# Substitutions at the interface of a minibinder and a cellulase-like protein

The binder covers a mixed surface on a cellulase-like protein from Rhodobacterales: aromatic and aliphatic side chains on strands and a short helix, polar loops bearing an aspartate and serines, and a stretch near the N-terminus. All structures and binding outcomes described here come from computation, and none has been measured.

Target sequence: MILRCGLALVLMASAAFAQQAATEATGAQLRGVDRINGETFEIIVPKGQTAKLDRISIRLNACRYPVGNPSGDAFASLEVRDIDSGAFIFSGWMIASSPALSAMDHPRYDIWVMRCTTS

Starting binder, 65 residues: QERVSAEAAAKAAKKHPELVRIAQMISGYMPGKEGFLERVLRAILDDEDRDKIIEDIREALKSPQ

Predicted starting complex, target first:
Amino acid sequence: MILRCGLALVLMASAAFAQQAATEATGAQLRGVDRINGETFEIIVPKGQTAKLDRISIRLNACRYPVGNPSGDAFASLEVRDIDSGAFIFSGWMIASSPALSAMDHPRYDIWVMRCTTS
Amino acid sequence: QERVSAEAAAKAAKKHPELVRIAQMISGYMPGKEGFLERVLRAILDDEDRDKIIEDIREALKSPQ
């Protein structure tokens, strides 16, 4: 018995205007500044993992980059919490090429995404 | 609702190339934001204030929780 062939509807052309093909990375490289002592630092967080910085936690939910160009830009989904209270300090997406669009509001640390990591 | 033509989109991109580039990535990279580029293109073509468009971008980047 041959299963019926479904008529494949081509998706609307409006997706063609939004075609920014992205690849999901295995992690992200973050950079930060400690505004009290002036030191810069870097943190590598694997996708789905949480890093600890002093009394805050940094979870990477996703990092996406342009297909075929892992250094072209980076979109990182981050959840940053105060460890003691559990409250969100930041929850959203950061863009490596435009870090000011998603500034984290913390009295000591500034953190932003530098690039997605692929291993 | 009428979609922005390719010629109109090119005009918007010449006027505000940075905003269109960011909107393209938001629409392509973020789940649930597939229509965001069209909204930004329309705002540019309607001569909406640049700072208002930037604020819409900032809001789109926030998670609801």

At the start, binder helix 2 lays M25, I26 and Y29 against target F75, while its R21 forms a salt bridge with target D73. Binder helix 4 meets target L101 through I57, R58 and L61. Each candidate carries one or more substitutions in the binder and is compared with the working design, the best one so far.

## Helix 4 and the periphery

The first candidate, V4I/L37P/R58K, leaves predicted affinity about the same. Binder position 4 has no stable contact as either valine or isoleucine, P37 gives up the leucine's packing on target A18, and K58 rests on target L101 as the arginine does. The lost contact appears to matter little here, and the starting design is kept.

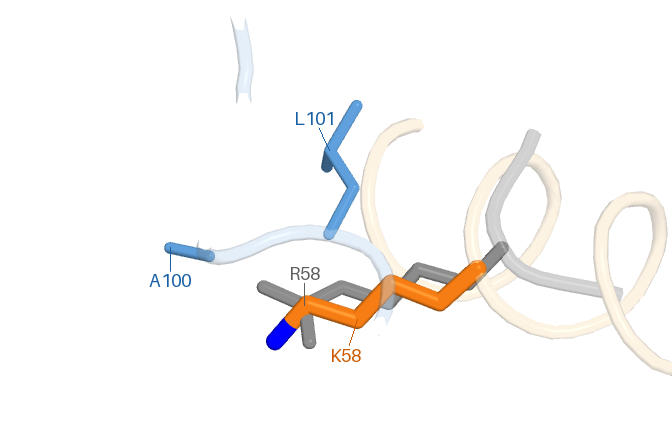
R58K beside target A100 and L101, with the old side chain in gray, the new one in orange and target residues in blue. Each close-up shows one of several predicted models, with close polar atoms joined by dashes; the text goes by what most predictions agree on, which may be fewer bonds.

With V4I/S27A/R58K, predicted binding is again essentially unchanged. Binder A27 gains packing against target Q19, while I4 stays unengaged and K58 stays on target L101. The added contact brings no evident benefit, and nothing is carried forward.

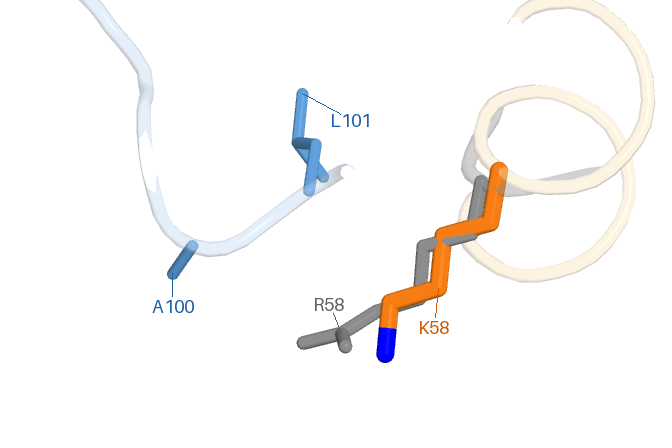
The R58K substitution of this candidate, with target A100 and L101.

R58K alone makes no appreciable difference to the modelled interaction and is not adopted. Arginine and lysine both pack on target L101, probably because each offers a hydrocarbon stem beneath its positive charge.

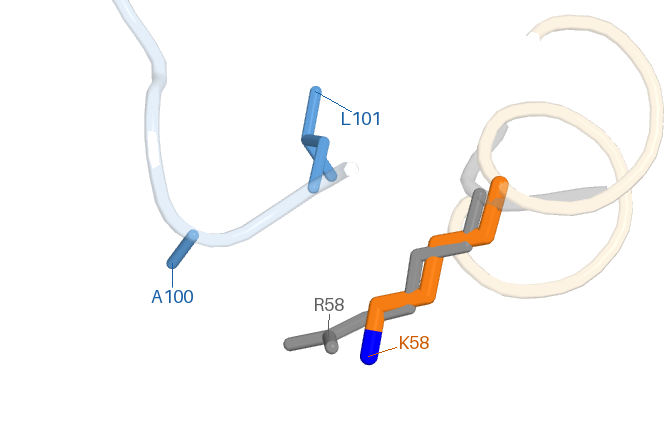
R58K as a single substitution, next to target A100 and L101.

A6V/I22M/S63M is expected to be a weaker binder and is set aside. Binder V6 reaches target A13, M22 remains on target L101, and M63 keeps the backbone hydrogen bond to target S91 while spreading over E79, G92 and W93. However, the serine's hydrogen bond to target G92 disappears, and binder I57 leaves target L101. These losses may outweigh the extra packing.

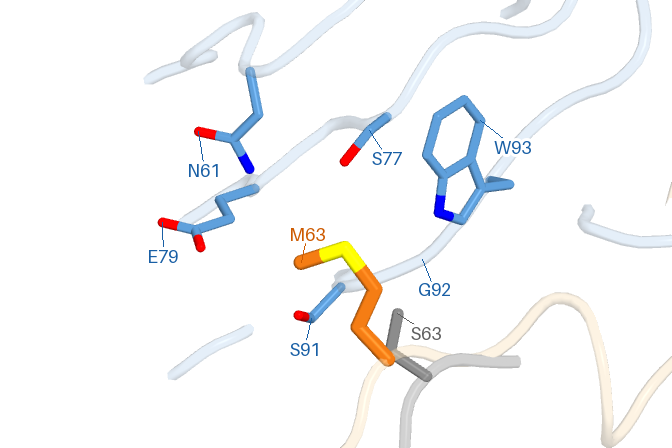
S63M among target N61, S77, E79, S91, G92 and W93.

## Helix 2 opposite target D73 and F75

M25K is predicted to strengthen binding. The methionine lies against target D73 and F75; the lysine keeps F75, adds Q20 and forms a salt bridge with D73. Its nonpolar stem and charged tip plausibly suit a spot where an aromatic ring neighbours a carboxylate. Although binder I22 and I57 loosen from target L101, this candidate becomes the working design.

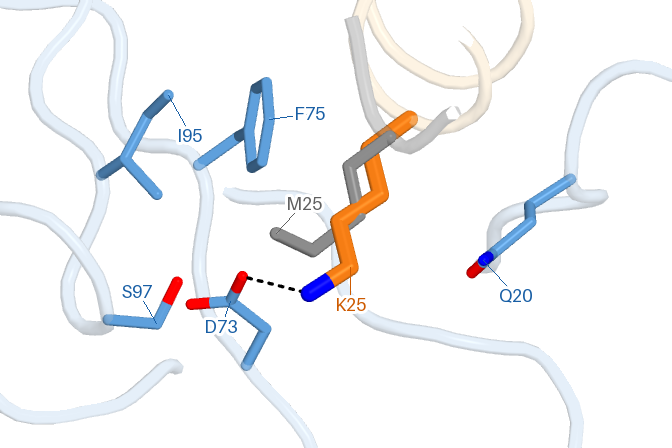
M25K facing target Q20, D73, F75, I95 and S97.

For V4I/K25M/S27A, predicted affinity falls, so K25 stays. Methionine cannot form the salt bridge to target D73, which pairs with binder R21 instead, and binder Q24 and Y29 lose hydrogen bonds to target A18 and Q20, respectively. Contacts at binder positions 4 and 27 are unchanged, making the reversal of M25K the likeliest cause.

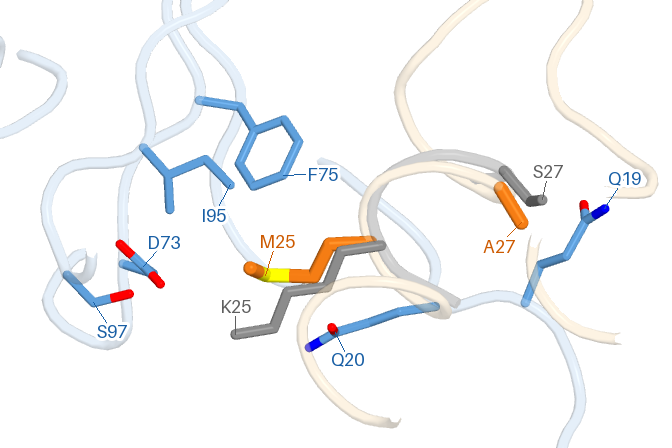
K25M and S27A with target Q19, Q20, D73, F75, I95 and S97.

## The central loop and the flanks of the site

P31V/E34D/K62Y makes predicted binding much weaker and is dropped. Binder P31 sits against target R64 and W93, whereas valine finds no lasting contact. Binder positions 34 and 62 are marginal to the interface before and after. Removing proline may loosen the loop, and binder Q24 also loses its hydrogen bonds to target A18 and Q20, but no single substitution can be blamed.

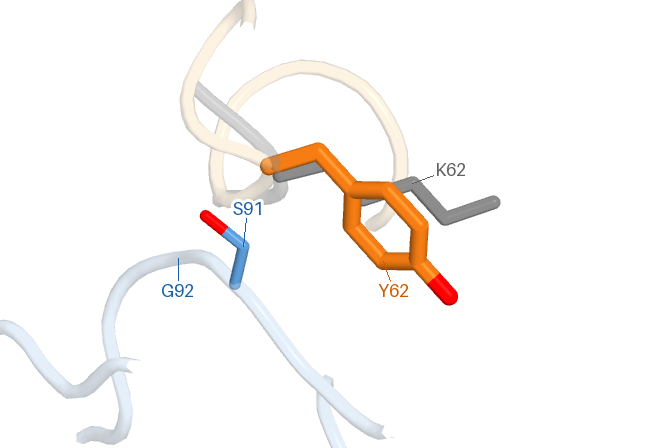
K62Y near target S91 and G92.

With A9G/I22E/E34D, the modelled interaction gets far weaker, and the working design stands. Glycine lacks the methyl group that binder A9 places on target F17. Binder E22 hydrogen-bonds to target S98 but brings a charge against the nonpolar L101, while binder D34 only grazes target Q19. Lost packing and a partly buried carboxylate could both contribute.

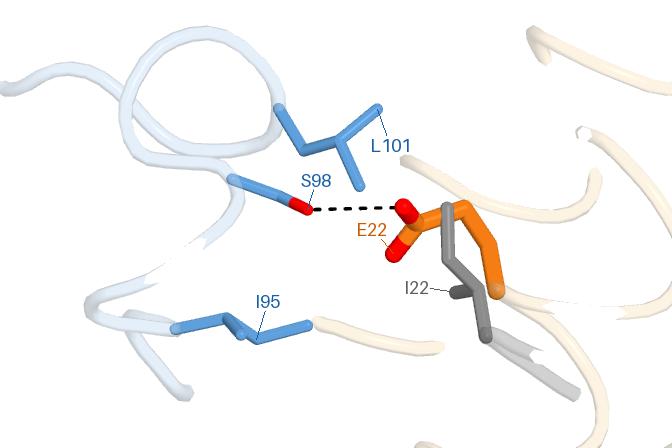
I22E beside target I95, S98 and L101.

L37P on its own is predicted to weaken binding and is not kept. The proline packs on target F17, which the leucine only brushes, yet binder A13 leaves that ring and binder Q24 loses its bonds to the target backbone. Proline may distort helix 3 and shift its neighbours. Since the first candidate tolerates it, the cost seems to depend on the surrounding sequence.

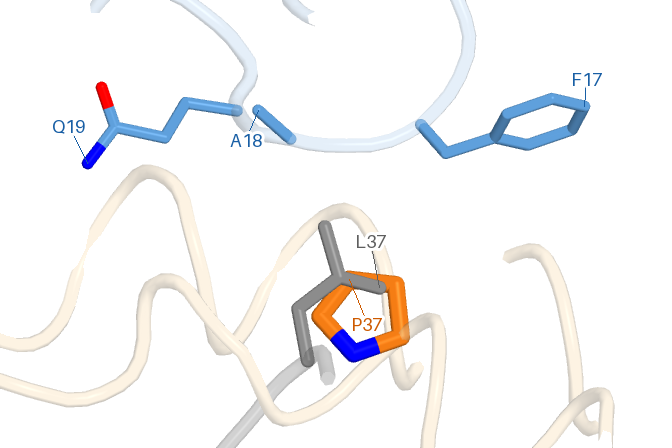
L37P with target F17, A18 and Q19.

## Contacts around target F17, F75 and L101

A9I/A10V/K25H is expected to be a much weaker binder and is discarded. Both binder alanines pack on target F17, and neither branched replacement does. Binder H25 keeps target F75 and hydrogen-bonds to Q20, but the salt bridge to D73 is gone, as fits a shorter, mostly neutral side chain. Either region could account for the decline.

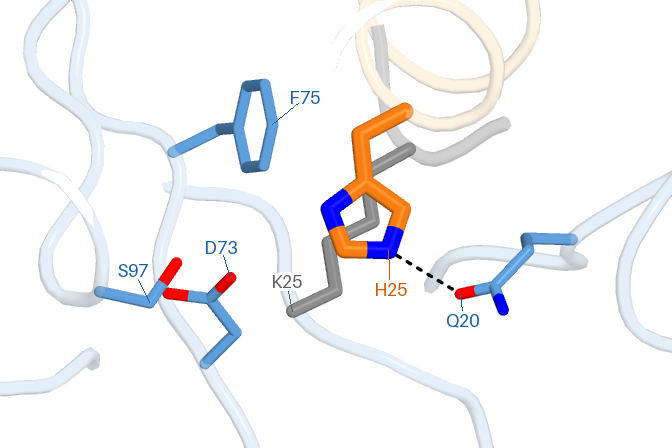
K25H opposite target Q20, D73, F75 and S97.

With E34D/I57A/R58M, predicted affinity falls sharply, and the candidate is dropped. In the working design, binder R58 packs on target L101 and hydrogen-bonds to the backbone of A100 and L101, while binder E34 and I57 make only glancing contact. Methionine cannot donate such side-chain bonds, and alanine may leave helix 4 underpacked. The candidate cannot be placed reliably on the target, so these explanations are tentative.

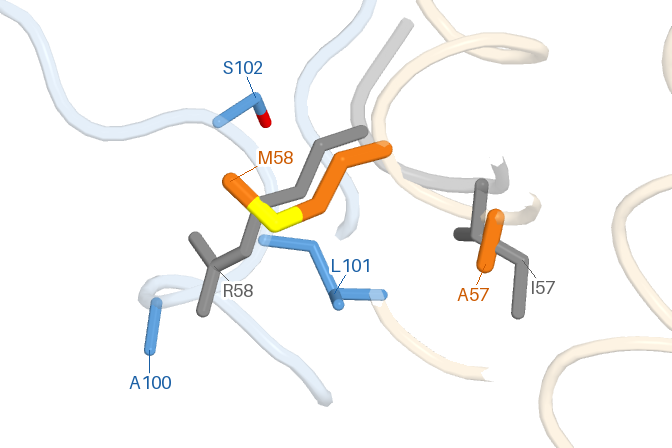
R58M and I57A near target A100, L101 and S102.

A10L/K25R/K62Q gives far weaker predicted binding and is not adopted. Binder L10 still meets target F17, R25 retains target D73 and F75, and Q62 remains peripheral. These contacts do not explain the result, although elsewhere binder Q24 and Y29 lose hydrogen bonds to target A18 and Q20.

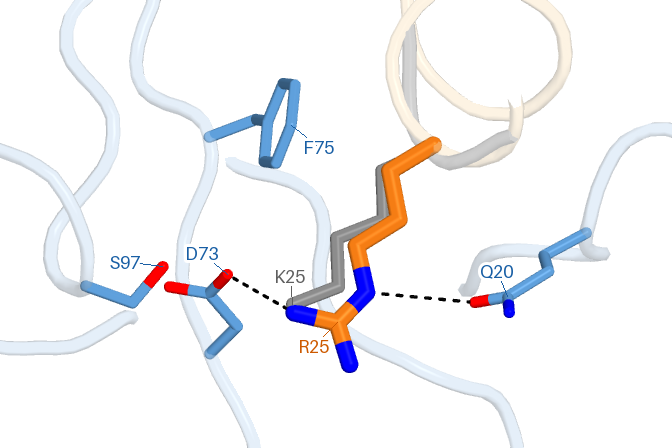
K25R with target Q20, D73, F75 and S97.

R58K, now in the presence of K25, leaves predicted affinity roughly level, and the working design is unchanged. Lysine keeps the packing on target L101 without the arginine's hydrogen bonds to the target backbone, which suggests that those bonds are dispensable.

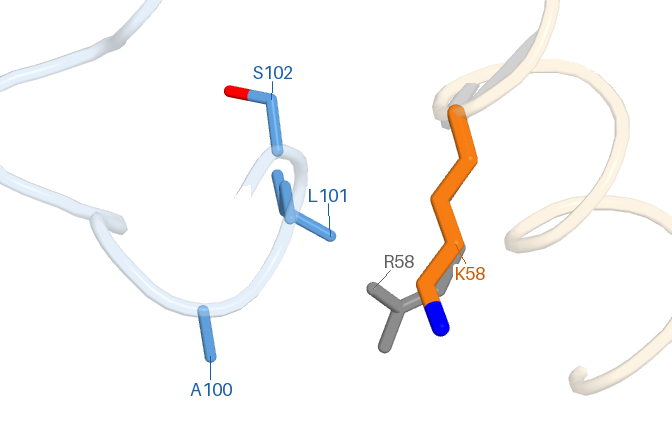
R58K alongside target A100, L101 and S102.

A9L/Q24L/K25F is predicted to weaken binding greatly and is set aside. Binder L9 loses target F17, L24 loses the glutamine's hydrogen bonds to target A18 and Q20, and F25 keeps target F75 without the salt bridge. The whole binder shifts, perhaps because several anchoring contacts go at once.

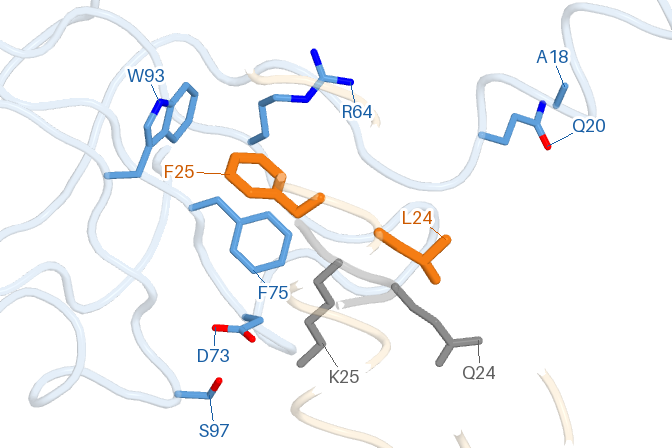
K25F and Q24L with target A18, Q20, R64, D73, F75, W93 and S97.

## Helix 2 between the target's strands and N-terminal stretch

With V4I/Y29I/R58K, the modelled interaction gets stronger, and all three substitutions enter the working design. Binder Y29 spreads across target Q20 to A22, R64 to P66 and F75; the smaller I29 packs on target F75 and W93 and keeps its backbone hydrogen bond to R64. Binder I4 now reaches target F17, K58 stays on target L101, and Q24 gains a bond to the backbone of target A15. A compact residue at position 29 may let the binder settle differently, but Y29I is never tested alone.

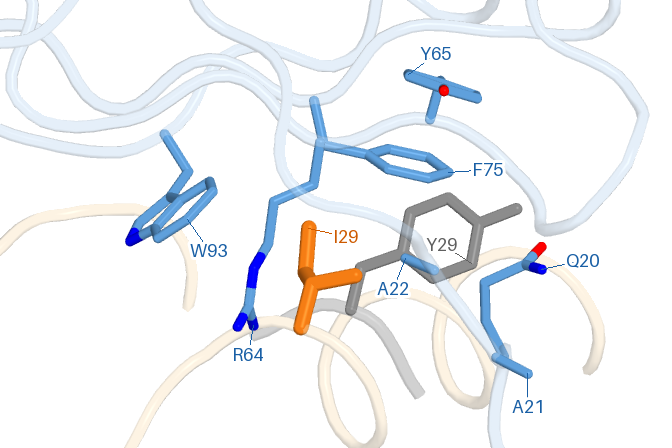
Y29I among target Q20, A21, A22, R64, Y65, F75 and W93.

S27A has no clear effect on predicted binding, so the serine remains. Both side chains lie against target Q19, suggesting that the hydroxyl contributes little.

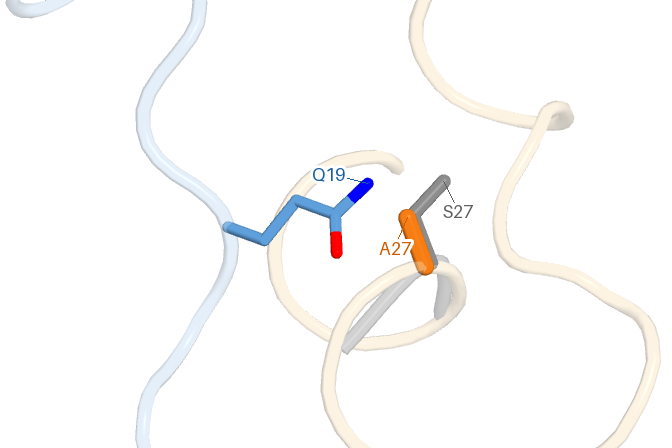
S27A next to target Q19.

For A9Q/I22M/Q24M, predicted affinity falls steeply, and nothing is retained. Binder Q9 scarcely reaches target F17, and M24 loses the glutamine's hydrogen bonds to target A15, A16, A18 and Q20. Binder M22 adds packing on target I95, apparently too little to compensate for the looser hold on the N-terminal stretch.

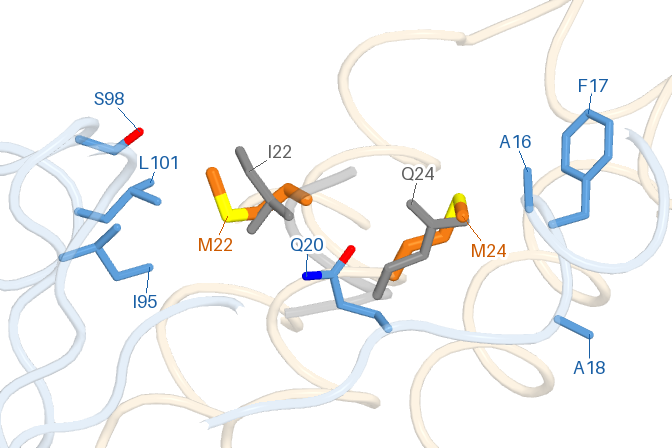
Q24M and I22M with target A16, F17, A18, Q20, I95, S98 and L101.

K25I/I57V/S63N is expected to be a stronger binder and becomes the working design. Binder I25 preserves the packing on target Q20, F75 and I95, while binder R21 takes over the salt bridge to target D73 and hydrogen-bonds to S97 and S98. Binder V57 stays on target L101, and N63 loses the backbone bond to target S91. Dividing the nonpolar and charged roles between I25 and R21 may be favorable, though the three substitutions are not separated.

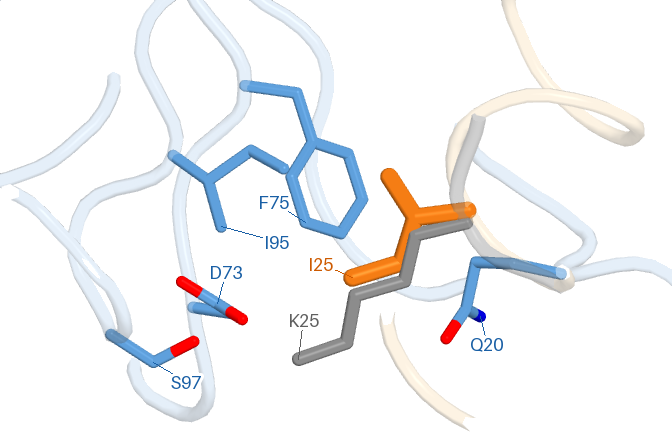
K25I facing target Q20, D73, F75, I95 and S97.

With A6F/M30I/Q65V, predicted binding is much weaker, and the candidate is dropped. Beforehand, binder A6 skims target S14 and F17, M30 rests on target W93, and Q65 has no stable partner. Phenylalanine could crowd the target and isoleucine could fit the loop poorly, but no dependable bound arrangement emerges to support either idea.

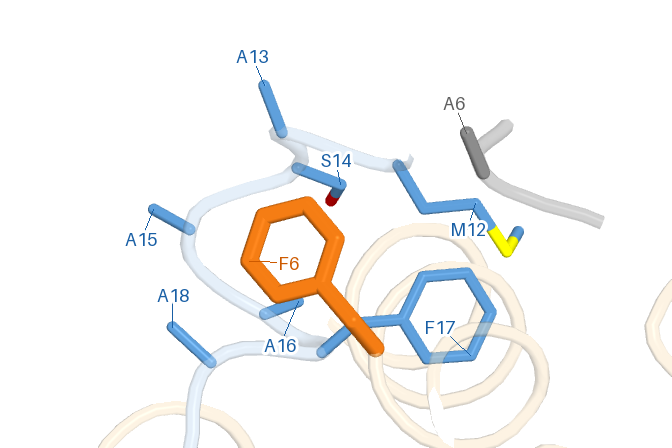
A6F, with the candidate laid onto the working design's pose, beside target residues M12 through A18.

## The whole interface

The best design overall is the K25I/I57V/S63N candidate, which differs from the start by V4I/K25I/Y29I/I57V/R58K/S63N following the earlier M25K, for a net M25I at that position. Its predicted binding is far stronger than that of the starting design, and its interface is modelled with confidence.

Final binder: QERISAEAAAKAAKKHPELVRIAQIISGIMPGKEGFLERVLRAILDDEDRDKIIEDVKEALKNPQ

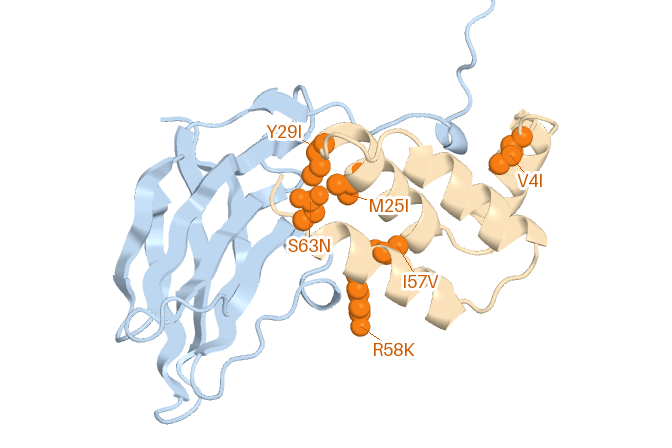
The final complex, with the target in pale blue, the binder in pale orange and side chains that differ from the start as orange spheres.

The predictions favor a binder that covers the target's nonpolar residues with aliphatic side chains. Binder I25, I29 and M30 together cover target F75 and W93, while I22, V57, L61 and the stem of K58 surround target L101. Lysine and arginine serve about equally at position 58. Target F17 is enclosed by binder I4, A9, L37 and L41.

They also favor a positive partner for target D73, supplied by binder K25 or, alongside I25, by R21. Binder Q24 ties down the backbone of the target's N-terminal stretch, and its bond to target A18 is lost in many candidates with weaker predicted binding. Binder L61 adds a backbone hydrogen bond to target W93.

The changes to avoid are replacing the small A9, making Q24 nonpolar, placing an acid at position 22 or a ring at position 25, and introducing proline at position 37. Apart from the proline, these occur only alongside other substitutions, so their individual costs to predicted binding remain inferences.